# Tuning a Minibinder Against Immunity Protein 26

The starting design is a 76-residue minibinder that rests two helices against Immunity protein 26, possibly represented here by a single domain.

Target: MHTTNYYNTFIEVSEDCPVFESEIPQQKGDNKSVALLQFEMISHNPYKYTSDEVLFNIYVLRNNLSPNQKEKEKFFSKGQACLRASPLGKRYGWGIHFDENGRMALYNLDSPEYQKLKGDISLTHLKAMRNKRR

Starting design: NEYREFLNQPHSDAEMRAVLRRAFEEFMRDPDSFSREELELFAAVAQRIARLARSSPLADLAERFIRMLERQRAEQ

The two are predicted to dock like this:
Amino acid sequence: MHTTNYYNTFIEVSEDCPVFESEIPQQKGDNKSVALLQFEMISHNPYKYTSDEVLFNIYVLRNNLSPNQKEKEKFFSKGQACLRASPLGKRYGWGIHFDENGRMALYNLDSPEYQKLKGDISLTHLKAMRNKRR
Amino acid sequence: NEYREFLNQPHSDAEMRAVLRRAFEEFMRDPDSFSREELELFAAVAQRIARLARSSPLADLAERFIRMLERQRAEQ
């Protein structure tokens, strides 16, 4: 069984994040993108969900499944892309903080709170994956 | 040129942020459209802002832009 959870971790925006300040992902059609679903679930529920819970909920929603233990075991039987790969940090300029229980909240790139977390030496620090190789 | 003028005088954090935003957004529209000289001027502006910024968010923005510019110049 695989997990995507992080603990006591701050994921900074990617090195090549293309925005000057954080942007809310825009809905461009009738269906919400994965980025917008992640943004809504996390930003509306700070420190409520772990990464595994967010990813599974979105998987269930997008595939019209009933959430149950069998579907969860199936989903996590393979490695899933972690939130370092999320467009939230890669493209839209959101830092992601995971508390000691792996529950997360988003932080605006240009906020004092982002800077406080970035400077907190007690946390594990990572960056979102780059958009371009090299 | 506004970027050369910027380099020749002191500025507030607000003024530095406005100049950095403009340069950043111009670069991001089409990073491949800039000559080596233009990229060097963007880098000079960002480097000055990184050194002089009084706020951490502004300094960090400038540092990220510097790294993007370095990668773009290396590809030329």
């Amino acid at each position: 069984m695989h997990t995507t959870n992080y603990y006591n971790t701050f994921i900074e925006v990617s090195e090549d994040c293309p925005v000057f300040e954080s942007e809310i992902p825009q809905q461009k059609g009738d269906n919400k993108s994965v980025a917008l679903l992640q943004f809504e679930m996390i930003s509306h529920n700070p420190y409520k969900y772990t990464s595994d819970e967010v990813l599974f909920n979105i998987y269930v929603l997008r595939n019209n499944l009933s959430p149950n233990q069998k579907e969860k075991e199936k989903f996590f039987s393979k490695g899933q892309a972690c939130l370092r790969a999320s467009p939230l940090g890669k493209r839209y300029g959101w830092g992601i903080h995971f508390d000691e229980n792996g529950r997360m909240a988003l932080y605006n790139l240009d906020s004092p709170e982002y800077q406080k977390l970035k400077g907190d030496i007690s946390l594990t620090h990572l960056k979102a994956m780059r958009n371009k190789r090299r | 040129n506004e970027y050369r003028e910027f380099l020749n005088q002191p500025h507030s954090d607000a003024e530095m942020r406005a100049v950095l935003r403009r340069a950043f957004e111009e670069f991001m529209r089409d990073p491949d459209s800039f000559s080596r000289e233009e990229l060097e001027l963007f880098a000079a502006v960002a480097q000055r802002i990184a050194r002089l910024a009084r706020s951490s968010p502004l300094a960090d923005l400038a540092e990220r832009f510097i790294r993007m510019l370095e990668r773009q110049r290396a590809e030329q």

Binder helix 2 lies against the target loop spanning P18 to E21. Helix 4 reaches the same loop and extends toward target Q115. All structures and binding effects are computed, and none is measured experimentally. Each variant is compared with the parent sequence, the best design so far. Mutations always refer to the binder.

## 1. R17Q and D60E

Problem: Binder R17 packs on target F20 and forms salt bridges with target E21 and D110. Binder D60 hydrogen-bonds to target Q115 and pairs with K118. What follows from R17Q with D60E?

Solution: The variant is a far poorer predicted binder, with no reliable pose. Losing arginine's charge or lengthening the acid could be responsible.

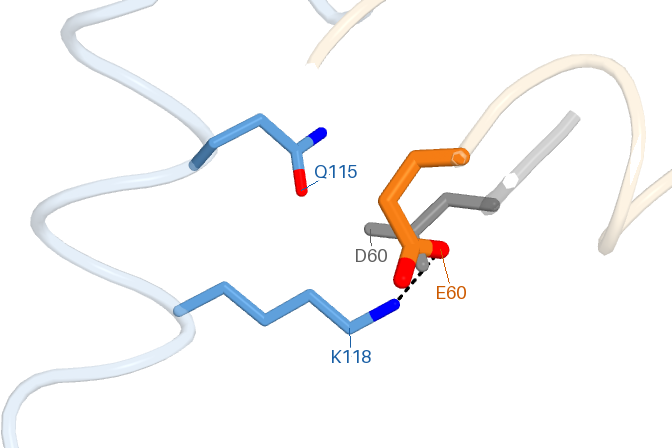
D60E beside target Q115 and K118, with the old side chain gray, the new one orange and target residues blue. In every panel, a dashed line is a polar contact in that particular model; the text counts only contacts that most of the models share.

## 2. R21K

Problem: Binder R21, on helix 2, touches target F20 and forms a salt bridge with target E21. How does R21K fare?

Solution: It ranks better and becomes the parent sequence. Lysine keeps both interactions. Binder P57 and L61 gain contact with target D110, and L61 with L109, while binder R64 loses its hydrogen bond to target V19. A small shift in seating may explain the gain.

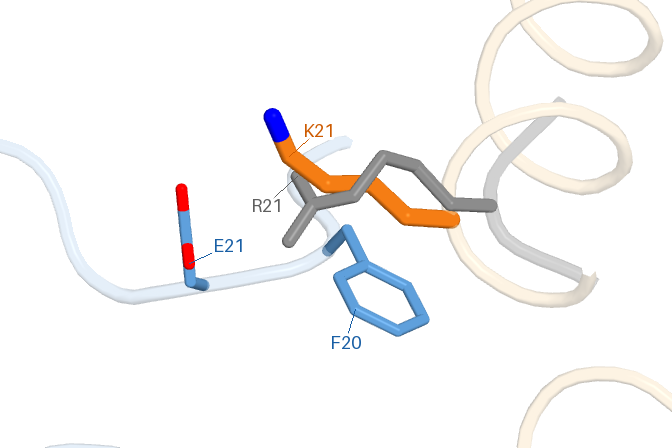
R21K with target F20 and E21.

## 3. F24T

Problem: Binder F24, on helix 2, covers target P18, V19 and F20. What does F24T do?

Solution: It is predicted to diminish binding sharply, and the pose becomes uncertain. Small, polar threonine probably cannot replace the ring's broad nonpolar surface.

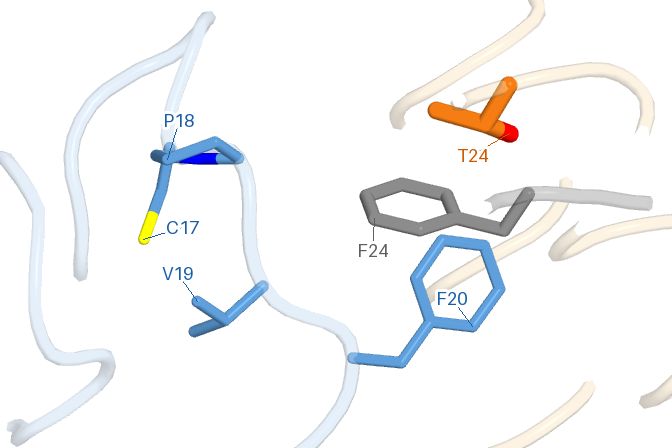
F24T with target C17 through F20.

## 4. F24V and M68F

Problem: Binder F24 spans target P18 to F20, and M68, on helix 4, rests on target D16. What about F24V with M68F?

Solution: The pair ranks far worse and yields no dependable pose. Valine may cover too little of the loop, though the bulky ring at 68 could also contribute.

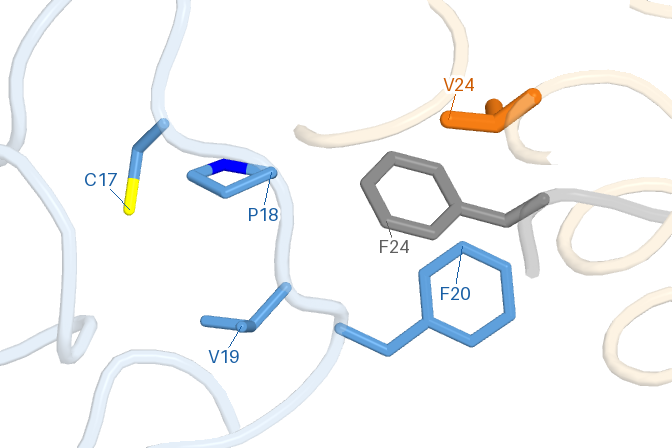
F24V with target C17 through F20.

## 5. D60A and R71T

Problem: On helix 4, binder D60 engages target Q115 and K118, while R71 now forms a salt bridge with target E15. How do D60A and R71T compare?

Solution: The variant is a better predicted binder, and both mutations carry forward. Binder A60 packs on target Q115, T71 makes no lasting contact, and R64 regains its hydrogen bond to target V19, although some packing is lost elsewhere. The two salt bridges may offer little, since charged groups must shed water to pair. Neither mutation can be credited alone.

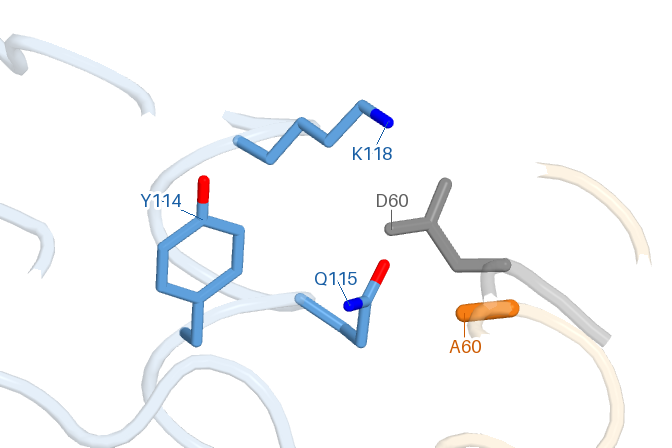
D60A with target Y114, Q115 and K118.

## 6. L61I

Problem: Binder L61, on helix 4, lies against target F20 and D110. What is the effect of L61I?

Solution: It is computed to be unfavorable. Isoleucine keeps both contacts, but binder R64 loses touch with target L109. Branching nearer the backbone may disturb the local fit.

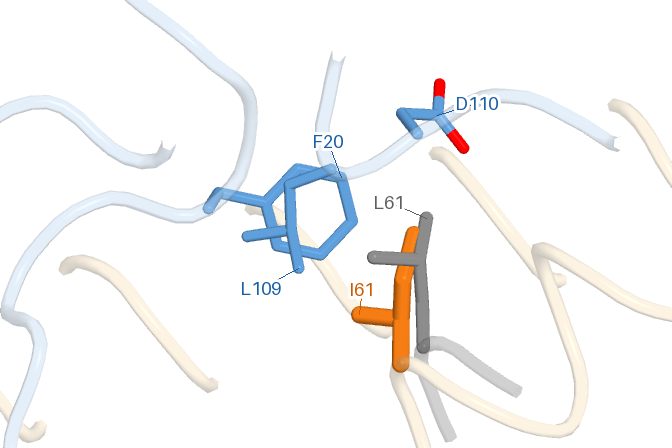
L61I with target F20, L109 and D110.

## 7. F24A and S56K

Problem: Binder F24 covers target P18 to F20, while S56, on helix 4, only grazes target Q115. What follows from F24A with S56K?

Solution: The variant ranks far worse, without a trustworthy pose. Removing the ring plausibly hurts, but lysine's share cannot be separated here.

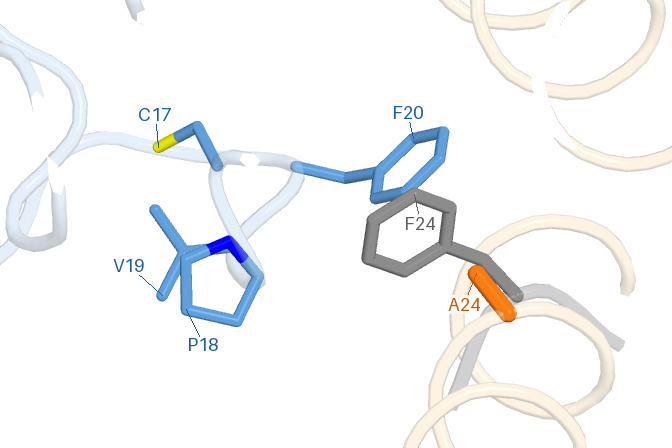
F24A with target C17 through F20.

## 8. L20E and R64L

Problem: Binder L20, on helix 2, packs on target F20. Binder R64, on helix 4, hydrogen-bonds to the backbone of target C17 and V19 and touches L109. How do L20E and R64L fare?

Solution: Predicted binding diminishes greatly, and no clear pose emerges. Glutamate puts charge beside a nonpolar ring, and leucine's side chain cannot hydrogen-bond. Either could explain the loss.

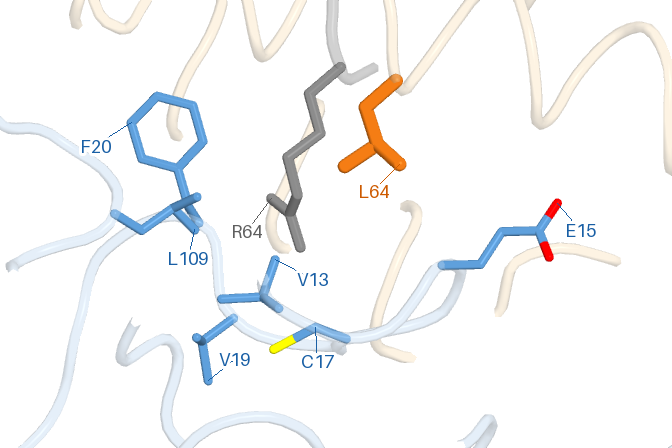
R64L laid onto the parent's pose, with target V13, E15, C17, V19, F20 and L109.

## 9. P57V

Problem: Binder P57, on helix 4, sits against target S111 and P112. What does P57V do?

Solution: It is predicted to boost binding and joins the parent sequence. Valine keeps both contacts and adds target D110, suggesting that its compact branches fill this spot more fully.

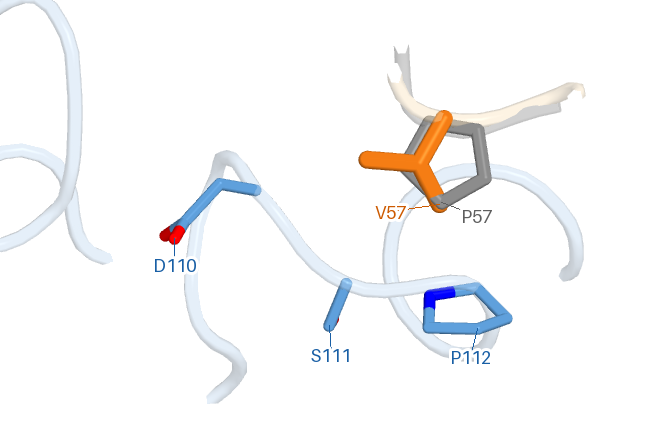
P57V with target D110, S111 and P112.

## 10. M68L

Problem: Binder M68 leans on target D16. How does M68L compare?

Solution: It ranks about the same, so methionine stays. Leucine only brushes target E15 and D16, which suggests that close packing here contributes little.

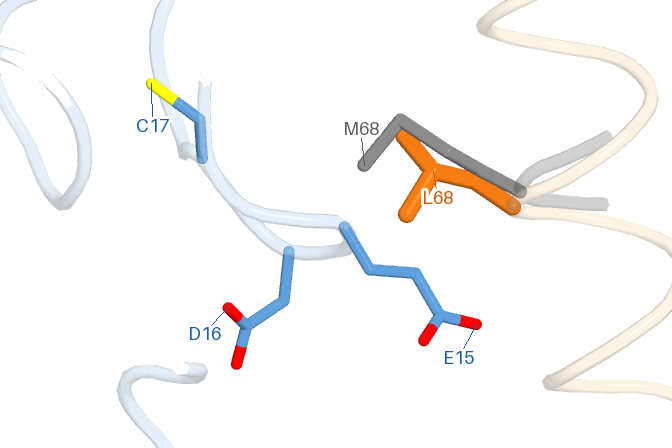
M68L with target E15, D16 and C17.

## 11. K21E and F24R

Problem: Binder K21 touches target F20 and pairs with target E21, while F24 covers the adjoining loop. What about K21E with F24R?

Solution: The pair is computed to be highly unfavorable, and the pose is unresolved. Like charges would meet at target E21, and arginine would bring charge to a nonpolar patch. Both are plausible causes.

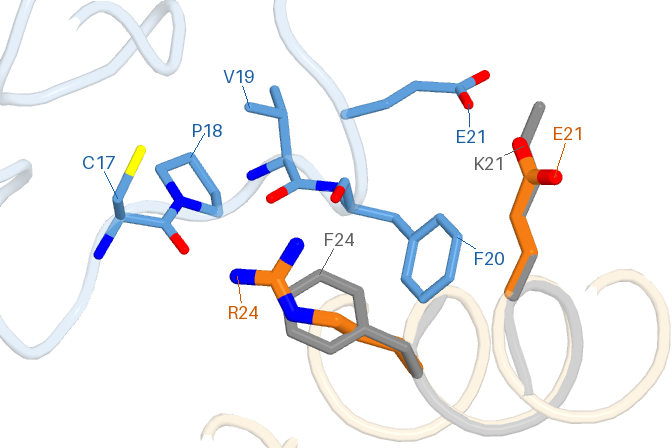
F24R and K21E laid onto the parent's pose, with target C17 through E21.

## 12. F24M

Problem: Binder F24 contacts target P18, V19 and F20. What is the effect of F24M?

Solution: The variant is a poorer predicted binder. Methionine reaches only target F20, and binder M68 loses target D16. Nonpolar character alone seems insufficient without the ring's breadth.

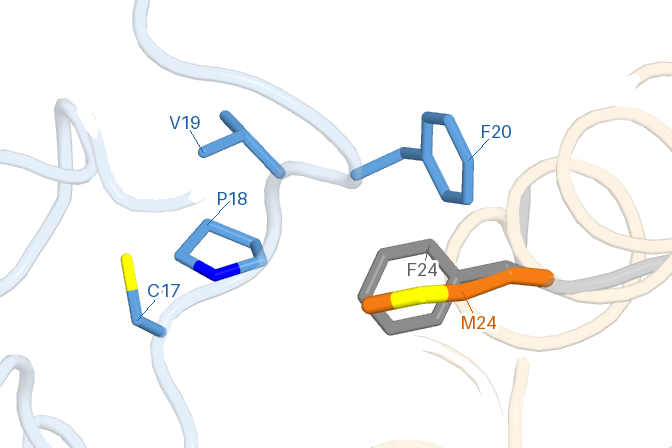
F24M with target C17 through F20.

## 13. F24A

Problem: With binder F24 still across target P18 to F20, how does F24A fare alone?

Solution: It ranks worse. Alanine scarcely reaches target F20, though binder M28 gains contact with target V19 and may partly compensate. The drop is milder than in variants 3 and 7, but those have a different parent sequence, so neither size nor S56K is established as the reason.

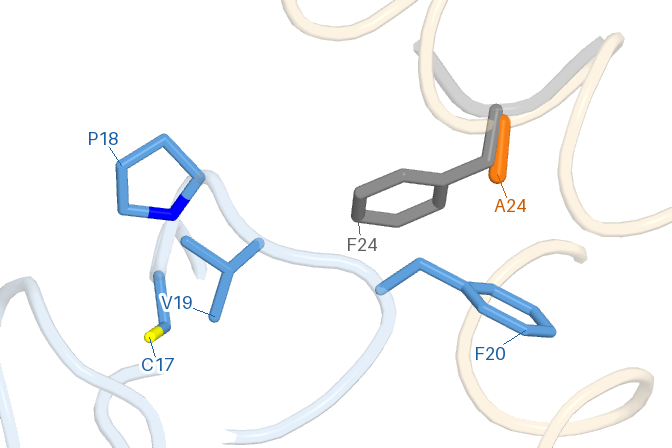
F24A with target C17 through F20.

## 14. V57Y

Problem: Binder V57 nestles against target D110, S111 and P112. What does V57Y do?

Solution: It is predicted to diminish binding substantially. Tyrosine retains only target P112, probably because it is too large to settle where proline and valine fit.

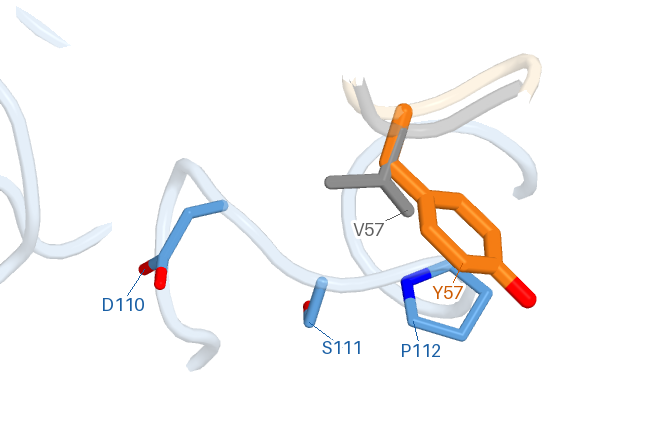
V57Y with target D110, S111 and P112.

## 15. L20Y

Problem: Binder L20 rests on target F20. How does L20Y compare?

Solution: This is a much poorer predicted binder that cannot be placed with confidence. Tyrosine's bulk and hydroxyl may not suit the space beside the target's ring.

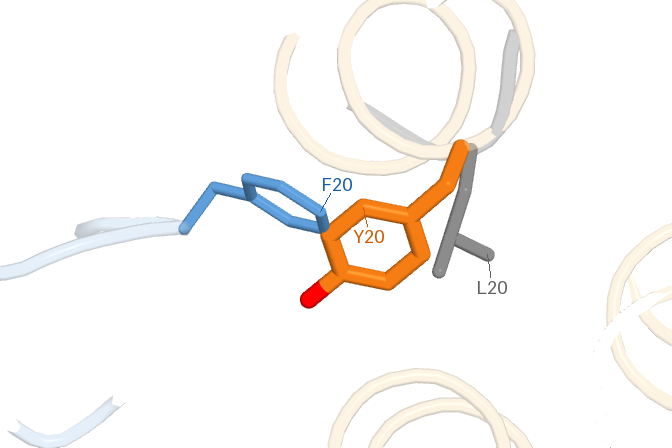
L20Y laid onto the parent's pose, with target F20.

## 16. R17Y

Problem: Binder R17, on helix 2, touches target F20 and pairs with target E21 and D110. What follows from R17Y?

Solution: Predicted binding is essentially unchanged, and arginine stays. Tyrosine packs on target F20 and E21 and hydrogen-bonds to E21, which binder K21 now also packs against. These contacts may offset the lost salt bridges.

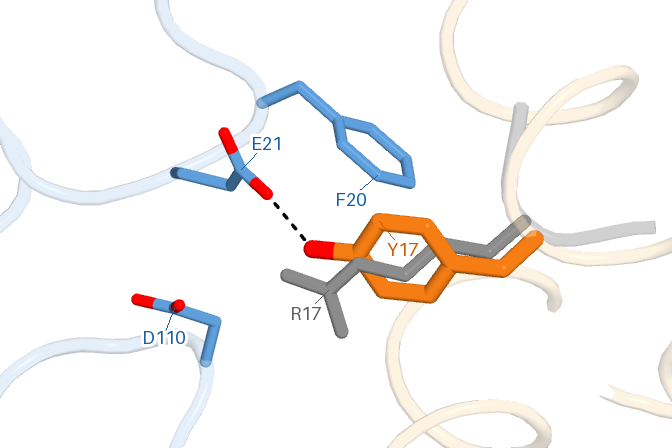
R17Y with target F20, E21 and D110.

## What the target wants

The best design is variant 9, carrying R21K, P57V, D60A and R71T. It is a far better predicted binder than the start, with a confidently modelled interface.

Final design: NEYREFLNQPHSDAEMRAVLKRAFEEFMRDPDSFSREELELFAAVAQRIARLARSSVLAALAERFIRMLETQRAEQ

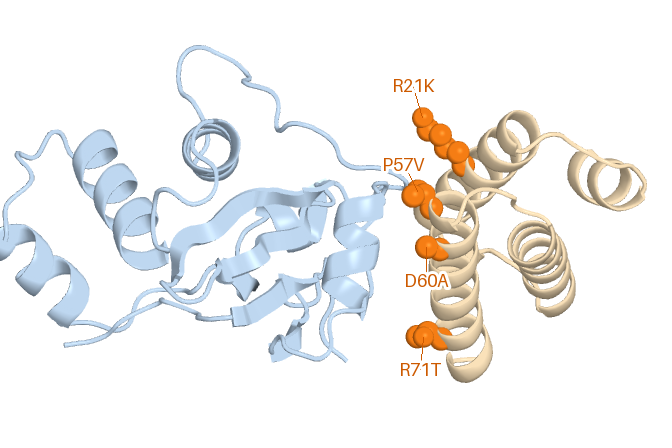
The final complex, with the target pale blue, the binder pale orange and the mutated side chains as orange spheres.

The predictions favor close packing around target F20, with phenylalanine at binder position 24 and leucines at 20 and 61. They favor lysine at 21, facing target E21, and compact valine at 57, against target D110 to P112. Binder R64 supplies hydrogen bonds to the target backbone, although it is never mutated alone.

Binder position 17 accepts arginine or tyrosine, both able to pack and make polar contacts, and 68 accepts methionine or leucine. Alanine at 60 and threonine at 71 are favored together over the original charged residues.

The predictions argue against replacing the ring at 24, placing tyrosine at 20 or 57, or using isoleucine at 61. Acids at 20 and 21 also look risky, though each appears only alongside another mutation.